Reading a nanobody interface through its substitutions

The target is a BTB domain-containing protein from Hortaea werneckii, and the sequence used here may be one domain of it: MSSSSQPTTRPPGPFTFCDLMESLAHDEMVNVVLNHDGTVLKIQRTLLRDQSPWFEKALTSGFIEGQSLTLRFPGVPSDVVQTFVYWMFRGHMPWDEDNSVDRMFKTHEELQALLARLWMFGEEHQLPKLQSQAMWGLCEQLEYTPPAVELLLEVYEGTAPDSPLREVMVNEAASGWSQQPQVSNQKSPTYSREDLDRLGAIPGFTADFAMALERQVRERASVQQ

The site is a largely helical surface where aromatic and other nonpolar side chains lie among acidic ones. The binder is a nanobody (VHH), with this starting sequence: QVQLQESGGGLVQPGGSLRLSCAASGRSTSLFSRSWFRQAPGKEREFVATATRNDRYTFYADSVQGRFTVSRDNAKNTVYLQMNSLKPEDTAVYYCAIRVWSRGSPSKWYWGQGTQVTVSS

Structure prediction before any mutation:
Amino acid sequence: MSSSSQPTTRPPGPFTFCDLMESLAHDEMVNVVLNHDGTVLKIQRTLLRDQSPWFEKALTSGFIEGQSLTLRFPGVPSDVVQTFVYWMFRGHMPWDEDNSVDRMFKTHEELQALLARLWMFGEEHQLPKLQSQAMWGLCEQLEYTPPAVELLLEVYEGTAPDSPLREVMVNEAASGWSQQPQVSNQKSPTYSREDLDRLGAIPGFTADFAMALERQVRERASVQQ
Amino acid sequence: QVQLQESGGGLVQPGGSLRLSCAASGRSTSLFSRSWFRQAPGKEREFVATATRNDRYTFYADSVQGRFTVSRDNAKNTVYLQMNSLKPEDTAVYYCAIRVWSRGSPSKWYWGQGTQVTVSS
């Protein structure tokens, strides 16, 4: 059965004041465990459950009454989970706040990795709105520097062949490979021969990369910019 | 140093269309995303649409998806917002914006002065 077709016992529309106060007074807390040190974020069950069909299933099926509610995200870095929780409460990314540079900010490369991982987290947990915001932020960061080899490897390992994330990543890798050495200091090519050999060992990467390069040659010829 | 100028706003009936323009001048603004935001009276400014540096990627708010299209004319350094099937709730001042990220510094938004769009019958 499609989980998205089953409503909860609470209406999806507006809550009455009394319904909201009763929910806040009686809601169970969920222990969301951060992988790096076991820190626990305590979050109301209904807030998490309402995020997606994945969370609804995770927080209702398989739970035993009277046992603590705990969510773990194996293999997910703590900064990804922390950013998801922030987004859940605020509706936007931490860096979208005015004057929000210092505490959350990473290099462009580190932000690309966080945003790509957030997108993959959203795919896994059925969070399309998180994915849209992660993709927008990722594309913003990719305007400044092409993706690192390690991030490309990680994305290809963690995604399906028709993933929008793969398409963006390979397009921007191709753009950085073919053009960026001309911008300022004449540094080495973005990717070494060894880097391309590593990437080429992943099924589909070489074809994706070649197709992206071909499109960008065509774009340059027709746009004249 | 970046200057943005919107134009093309006006009064239109529900179901109608308008095309907004955002001309940019200053440093290499063609290398950055161009975003549209709007603000209705008494509400916070909200995201509408963005186009990345070469129109390769576009992003839209749910409320305008399928009705609005963002595009670019690089020869004029101008970004357009084509607004179709306009509704009264689209009434707002529309702003063009660029966000610039600097290494080690806060990101910075550059805003135009806005253009009024009014949808009423």
């Amino acid at each position: 059965m499609s989980s998205s077709s089953q409503p909860t016992t609470r209406p999806p529309g507006p809550f009455t004041f009394c319904d909201l106060m009763e929910s806040l007074a009686h809601d169970e807390m969920v222990n969301v465990v951060l992988n790096h040190d076991g820190t626990v974020l305590k979050i109301q069950r209904t807030l998490l459950r309402d995020q997606s069909p994945w969370f609804e299933k995770a927080l209702t099926s398989g739970f035993i009454e009277g046992q603590s509610l705990t969510l773990r995200f194996p293999g997910v870095p703590s900064d990804v989970v922390q950013t998801f929780v922030y987004w859940m409460f605020r509706g936007h990314m931490p860096w979208d706040e005015d004057n929000s540079v210092d505490r959350m900010f990473k290099t462009h490369e580190e932000l690309q990795a966080l945003l790509a991982r957030l997108w993959m987290f959203g795919e896994e947990h059925q969070l399309p709105k998180l994915q849209s915001q992660a993709m927008w932020g990722l594309c913003e960061q990719l305007e400044y520097t092409p993706p690192a080899v390690e991030l490309l490897l990680e994305v290809y390992e963690g995604t399906a062949p028709d993933s929008p994330l793969r398409e963006v990543m390979v397009n921007e890798a191709a753009s950085g490979w073919s053009q960026q050495p001309q911008v300022s200091n004449q540094k080495s090519p973005t990717y070494s021969r060894e880097d391309l050999d590593r990437l080429g060992a992943i099924p589909g990467f070489t074809a994706d990369f070649a197709m992206a390069l071909e499109r960008q040659v065509r774009e340059r010829a027709s746009v004249q910019q | 140093q970046v200057q943005l100028q919107e134009s093309g706003g006006g009064l239109v009936q529900p179901g109608g269309s308008l095309r907004l323009s955002c001309a940019a001048s200053g440093r290499s603004t063609s290398l950055f995303s161009r975003s549209w935001f709007r603000q209705a009276p008494g509400k916070e400014r909200e995201f509408v649409a963005t186009a990345t540096r070469n129109d390769r990627y576009t992003f839209y708010a749910d409320s305008v998806q399928g009705r609005f299209t963002v595009s670019r004319d690089n020869a004029k350094n101008t970004v357009y917002l084509q607004m179709n099937s306009l509704k009264p709730e689209d009434t707002a001042v529309y702003y063009c914006a660029i966000r610039v990220w600097s290494r080690g510094s806060p990101s910075k938004w550059y805003w135009g002065q806005g253009t009024q769009v009014t949808v009423s019958s």

All structures and outcomes here are computed predictions, untested by experiment. Numbering runs sequentially along each chain, not by an antibody scheme. Each mutant is built on and compared with the best design so far, the incumbent. Substitutions are always in the binder.

The first mutant is S105L, at a CDR3 serine with no stable contact to the target. It is predicted to be neutral, and the starting design stays. The leucine only grazes target R103, while binder W101 picks up target H108. A nonpolar side chain probably gains little when so little of it is buried.

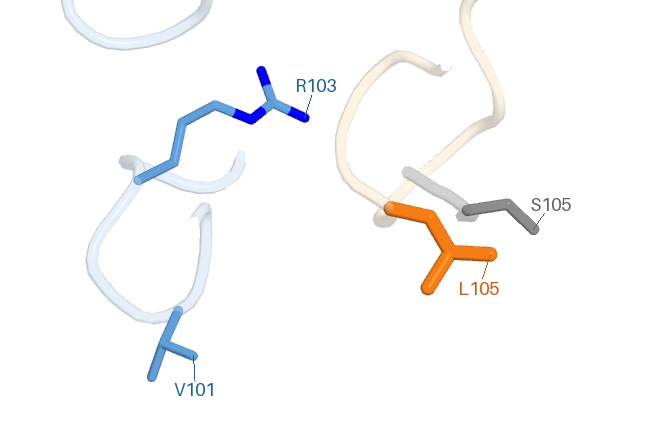
S105L, with the old side chain in gray, the new in orange, and target V101 and R103 in blue. Only one of the repeated predictions is pictured each time, with dashes for its possible hydrogen bonds; a bond that most other predictions lack is treated as absent in the text.

R99G removes a CDR3 arginine that forms salt bridges with target D96 and E140. Computed binding goes down. Glycine makes no lasting contact, and the nanobody shifts, gaining some CDR2 contacts but losing others, including binder F32 against target Y144. The likely cost is the lost charge pairing, perhaps with added loop flexibility.

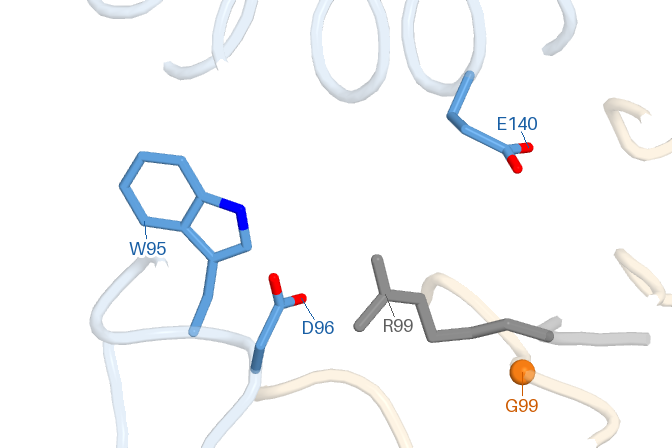
R99G beside target W95, D96 and E140.

P106M+S107Y changes neighbors in CDR3: the proline has no regular partner, and the serine just brushes target W95. Computed binding is essentially unchanged, so the pair is set aside. The methionine skims the surface, while the tyrosine lies against target W95, shares a backbone hydrogen bond with it, and hydrogen bonds to target E140 and Q141. The nanobody also moves, losing CDR1 contacts with target E143 and Y144, so gains and losses may cancel.

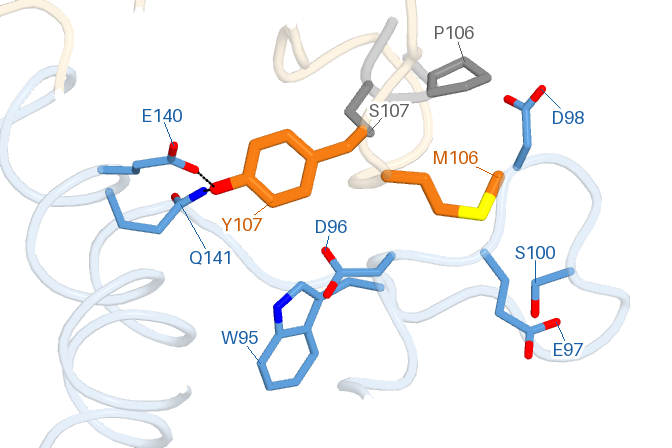
P106M+S107Y with target residues including W95, D98, E140 and Q141.

T50I replaces a CDR2 threonine that rests on target W136. This substitution is predicted to weaken binding. Isoleucine rests on the same tryptophan, but the binder repositions. The contacts do not explain the loss, though the larger side chain may fit less comfortably.

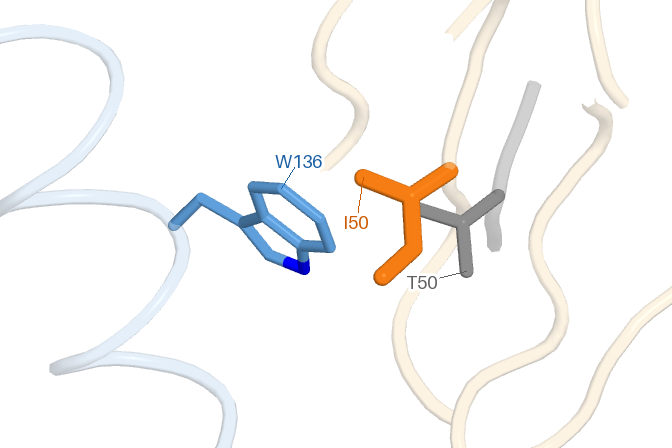
T50I next to target W136.

Y57R alters a CDR2 tyrosine that packs against target C139, V168 and E172 and hydrogen bonds to that glutamate. The change is computed to be unfavorable. Arginine still reaches C139 and V168 but does not pair with E172, and neighboring binder R56 loses its own salt bridge there. This partly nonpolar patch seems to suit an aromatic ring better than another positive charge, even with an acid nearby.

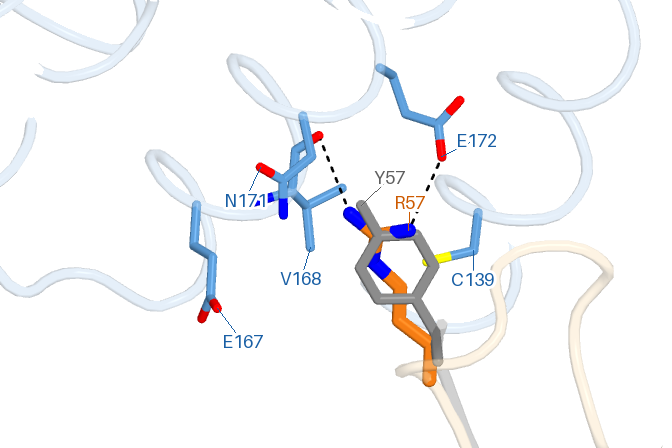
Y57R among target C139, V168, N171 and E172.

P106E returns to the CDR3 proline that has no regular partner. It is expected to enhance affinity, and this mutant becomes the incumbent. The glutamate lies against target V101 and F105, and more of CDR3 engages: binder R103 meets target F105, the backbone of binder G104 hydrogen bonds to target Q141, and binder S105 bonds to the backbone of target M104. Binder W101 gives up some packing. Since the glutamate forms no salt bridge, the benefit plausibly comes from letting CDR3 settle against the target loop. Removing proline may not be enough, as the mutant containing P106M shows no predicted gain.

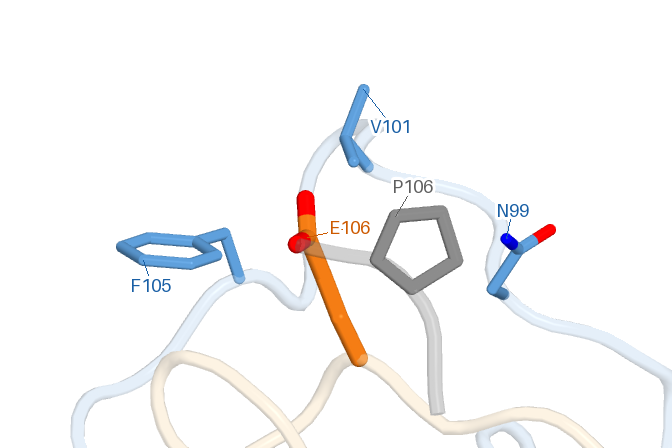
P106E near target N99, V101 and F105.

S33N+S105V changes two serines. In CDR1, S33 touches target E140 and hydrogen bonds to E143; in CDR3, S105 hydrogen bonds to the backbone of target M104 and K106. The pair is predicted to be strongly deleterious. The asparagine holds E143 through a backbone hydrogen bond, and the valine trades polar bonds for packing with target W95, M104 and L111. The nanobody shifts, binder R103 and G104 lose their new contacts, and binder E106 approaches the like charge of target D102. Disruption of the CDR3 arrangement is a reasonable explanation, but neither substitution can be blamed alone.

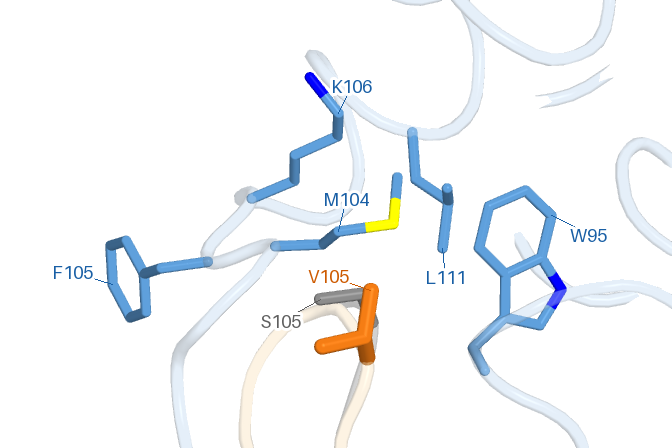
S105V with target W95, M104, F105, K106 and L111.

In T52N+W101L, the CDR2 threonine lightly contacts target C139 and E143. The CDR3 tryptophan sits against target W95 and Y144, hydrogen bonds to E140, and bonds through its backbone to Y144. Together the substitutions are expected to reduce affinity. The asparagine only grazes E143. The leucine keeps the backbone bond and meets target H108, E140, Q141 and Y144, but not W95, while binder R103 leaves target F105. Losing the aromatic ring may matter, although its effect cannot be separated from that of T52N.

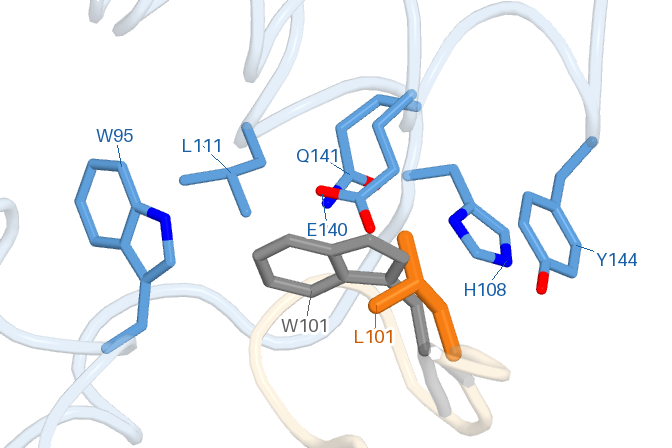
W101L among target residues including W95, H108, E140 and Y144.

F32R+D55G replaces a CDR1 phenylalanine lying against target Y144 and a CDR2 aspartate with no persistent contact. Computed binding goes up, and both substitutions join P106E in the incumbent. The arginine preserves the packing with Y144 and adds a hydrogen bond to it, while the glycine has no stable partner. Binder T52 gains target C139, though binder R56 and Y57 lose polar links to target E172. Either substitution could be responsible, and both make the binder more positive, which may suit this acidic site.

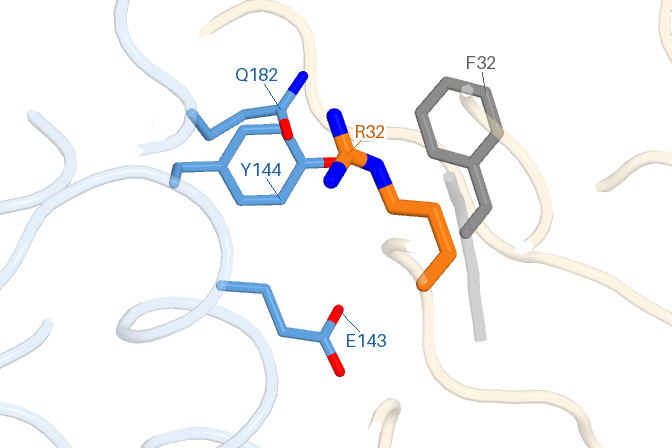
F32R beside target E143, Y144 and Q182.

R99I puts a branched, nonpolar residue in place of the CDR3 arginine paired with target D96 and E140. It is predicted to weaken binding greatly. Isoleucine makes only glancing contact with target E140 and Y144, and the salt bridges vanish. With glycine and isoleucine both unfavorable in the models, this position probably needs arginine's reach and charge.

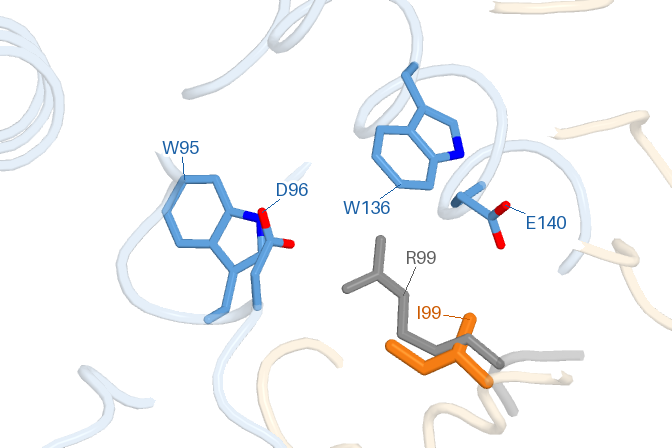
R99I with target W95, D96, W136 and E140.

W101F shrinks the CDR3 ring that contacts target W95 and Y144 and hydrogen bonds to E140. The substitution is predicted to be neutral, and the incumbent keeps its tryptophan. Phenylalanine packs against E140 and Y144 and retains the backbone bond to Y144. The tryptophan's side-chain hydrogen bond and its contact with W95 thus appear dispensable, at least when another aromatic ring takes its place.

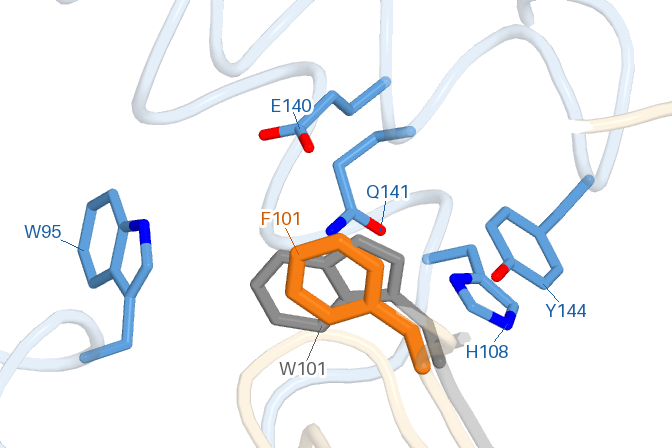
W101F among target W95, H108, E140, Q141 and Y144.

G104N adds a side chain to the CDR3 glycine whose backbone bonds to target Q141. Computed binding holds level, and glycine stays. The asparagine loses that bond and just reaches target F105 and K106, while binder R103 and S105 each give up some contact with the target loop. Why these losses cost so little is unclear from the contacts.

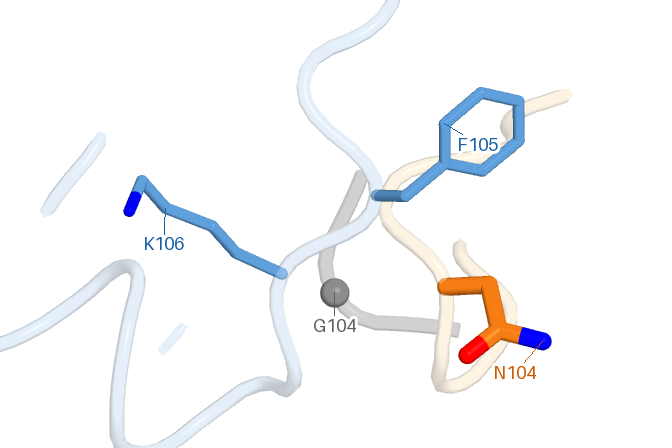
G104N near target F105 and K106, with the old binder overlaid on the new pose.

S105N changes the CDR3 serine that hydrogen bonds to the backbone of target M104 and K106. It is expected to leave affinity about the same and is not retained. Asparagine rests against K106 without those bonds, suggesting that they contribute little or that the packing compensates.

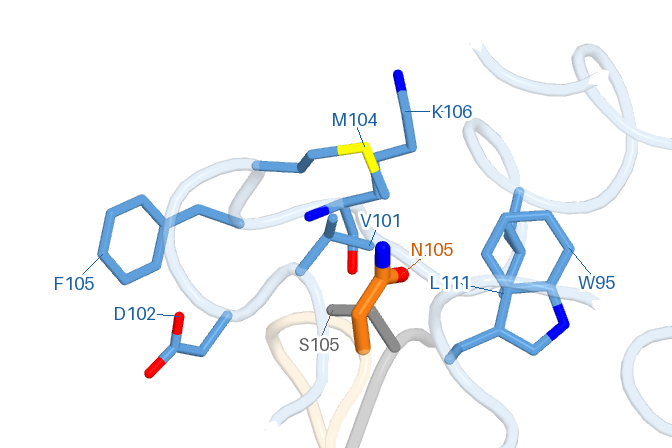
S105N with target residues including M104, F105 and K106.

R53A trims a CDR2 arginine that lies against target E143, hydrogen bonds to its backbone, and forms a salt bridge with target E172. It is predicted to be beneficial and enters the incumbent. Alanine still packs against E143 and bonds to it through the binder backbone. Binder N54 now hydrogen bonds to E172, and binder R56 regains its salt bridge there and adds a bond to target S175. The long side chain at position 53 may have been competing with its neighbors for the same glutamate.

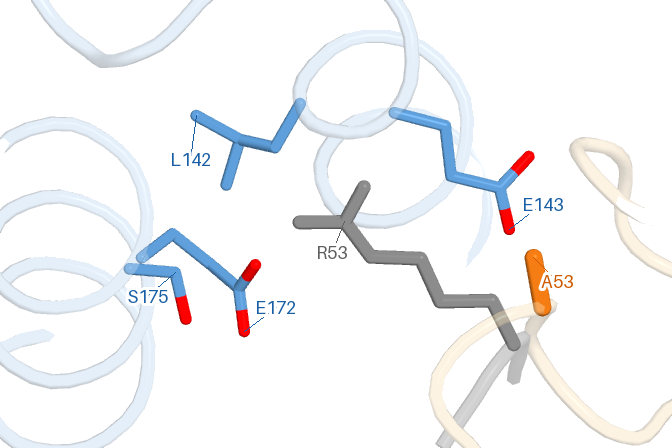
R53A beside target L142, E143, E172 and S175.

Y57D+S105N combines changes in CDR2 and CDR3. The tyrosine covers target C139, V168 and E172 and hydrogen bonds to N171 and E172, while the serine bonds to the backbone of target K106. Computed binding goes down sharply. The aspartate scarcely reaches C139, whereas the asparagine keeps a bond to K106. The nanobody moves, breaking other links, including a salt bridge between framework D62 and target K129. Because S105N alone is predicted to be neutral in the preceding incumbent, Y57D is the likelier cause: it removes the ring and places a negative charge near an acidic surface.

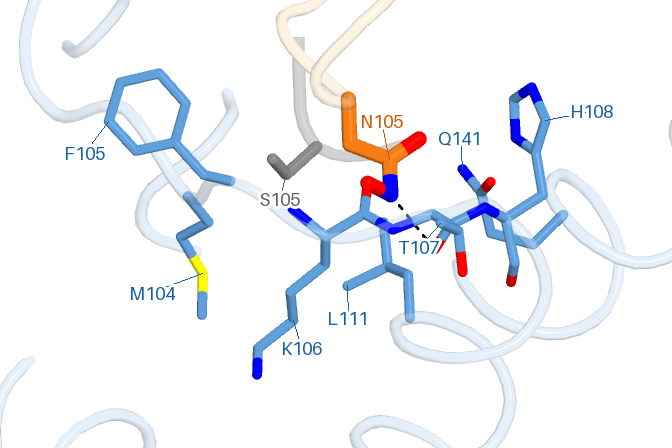
S105N with target residues including M104, K106, T107 and H108.

G104S revisits the CDR3 glycine and its backbone bond to target Q141. It is computed to be neither favorable nor unfavorable, so the incumbent stands. Serine loses that bond and brushes target F105 and K106, while binder W101 gains packing with target L111 and E140. As with asparagine, the bond to Q141 seems nonessential.

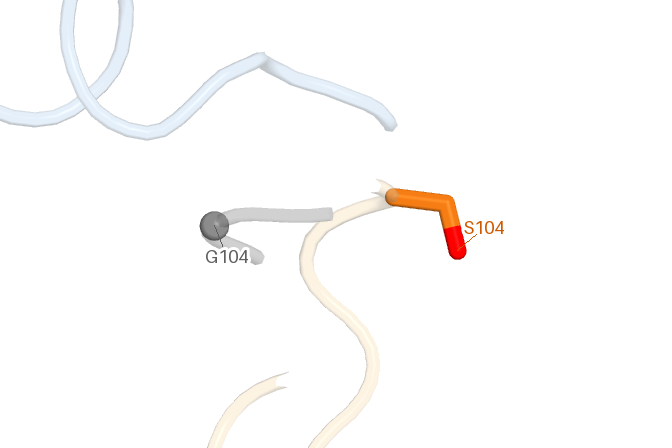
G104S, with the old binder overlaid on the new pose and no target residue near enough to draw.

The best design overall is F32R+R53A+D55G+P106E. Its interface is modelled with confidence, and its predicted binding is far better than that of the starting design. Its sequence is: QVQLQESGGGLVQPGGSLRLSCAASGRSTSLRSRSWFRQAPGKEREFVATATANGRYTFYADSVQGRFTVSRDNAKNTVYLQMNSLKPEDTAVYYCAIRVWSRGSESKWYWGQGTQVTVSS

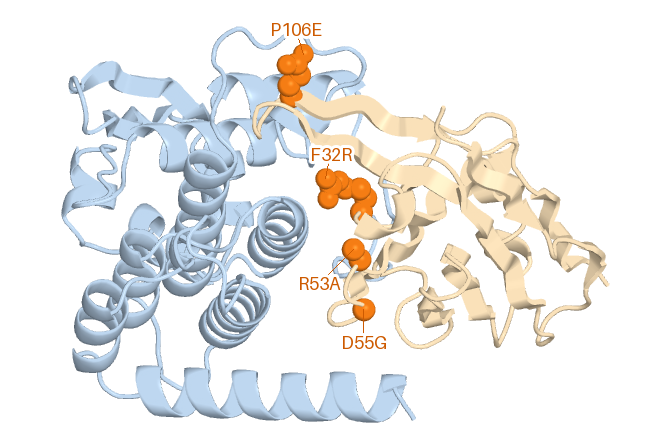
The final complex, with the target in pale blue, the binder in pale orange, and the side chains changed by F32R+R53A+D55G+P106E as orange spheres.

For this target, the predictions favor an arginine at binder position 99 to pair with target D96 and E140, and a tyrosine at position 57 to cover target C139, V168 and E172. Binder F47, T50 and F59 surround target W136; only position 50 is varied, and there threonine is preferred to isoleucine. Binder S33 and A53 hold target E143, with the small residue at 53 apparently leaving target E172 to binder N54 and R56. Against target Y144, binder position 101 accepts tryptophan or phenylalanine, and R32 is favored when introduced with G55. Glutamate at binder position 106 is favored beside target V101 and F105, while positions 104 and 105 tolerate the single substitutions tried without improving.

The predictions argue against stripping the charge from position 99, exchanging the ring at 57 for a charged side chain, adding bulk at 50, or using the combinations S33N+S105V and T52N+W101L. On this acidic surface, they favor positive charge where it complements the neighboring contacts and leaves the aromatic packing intact.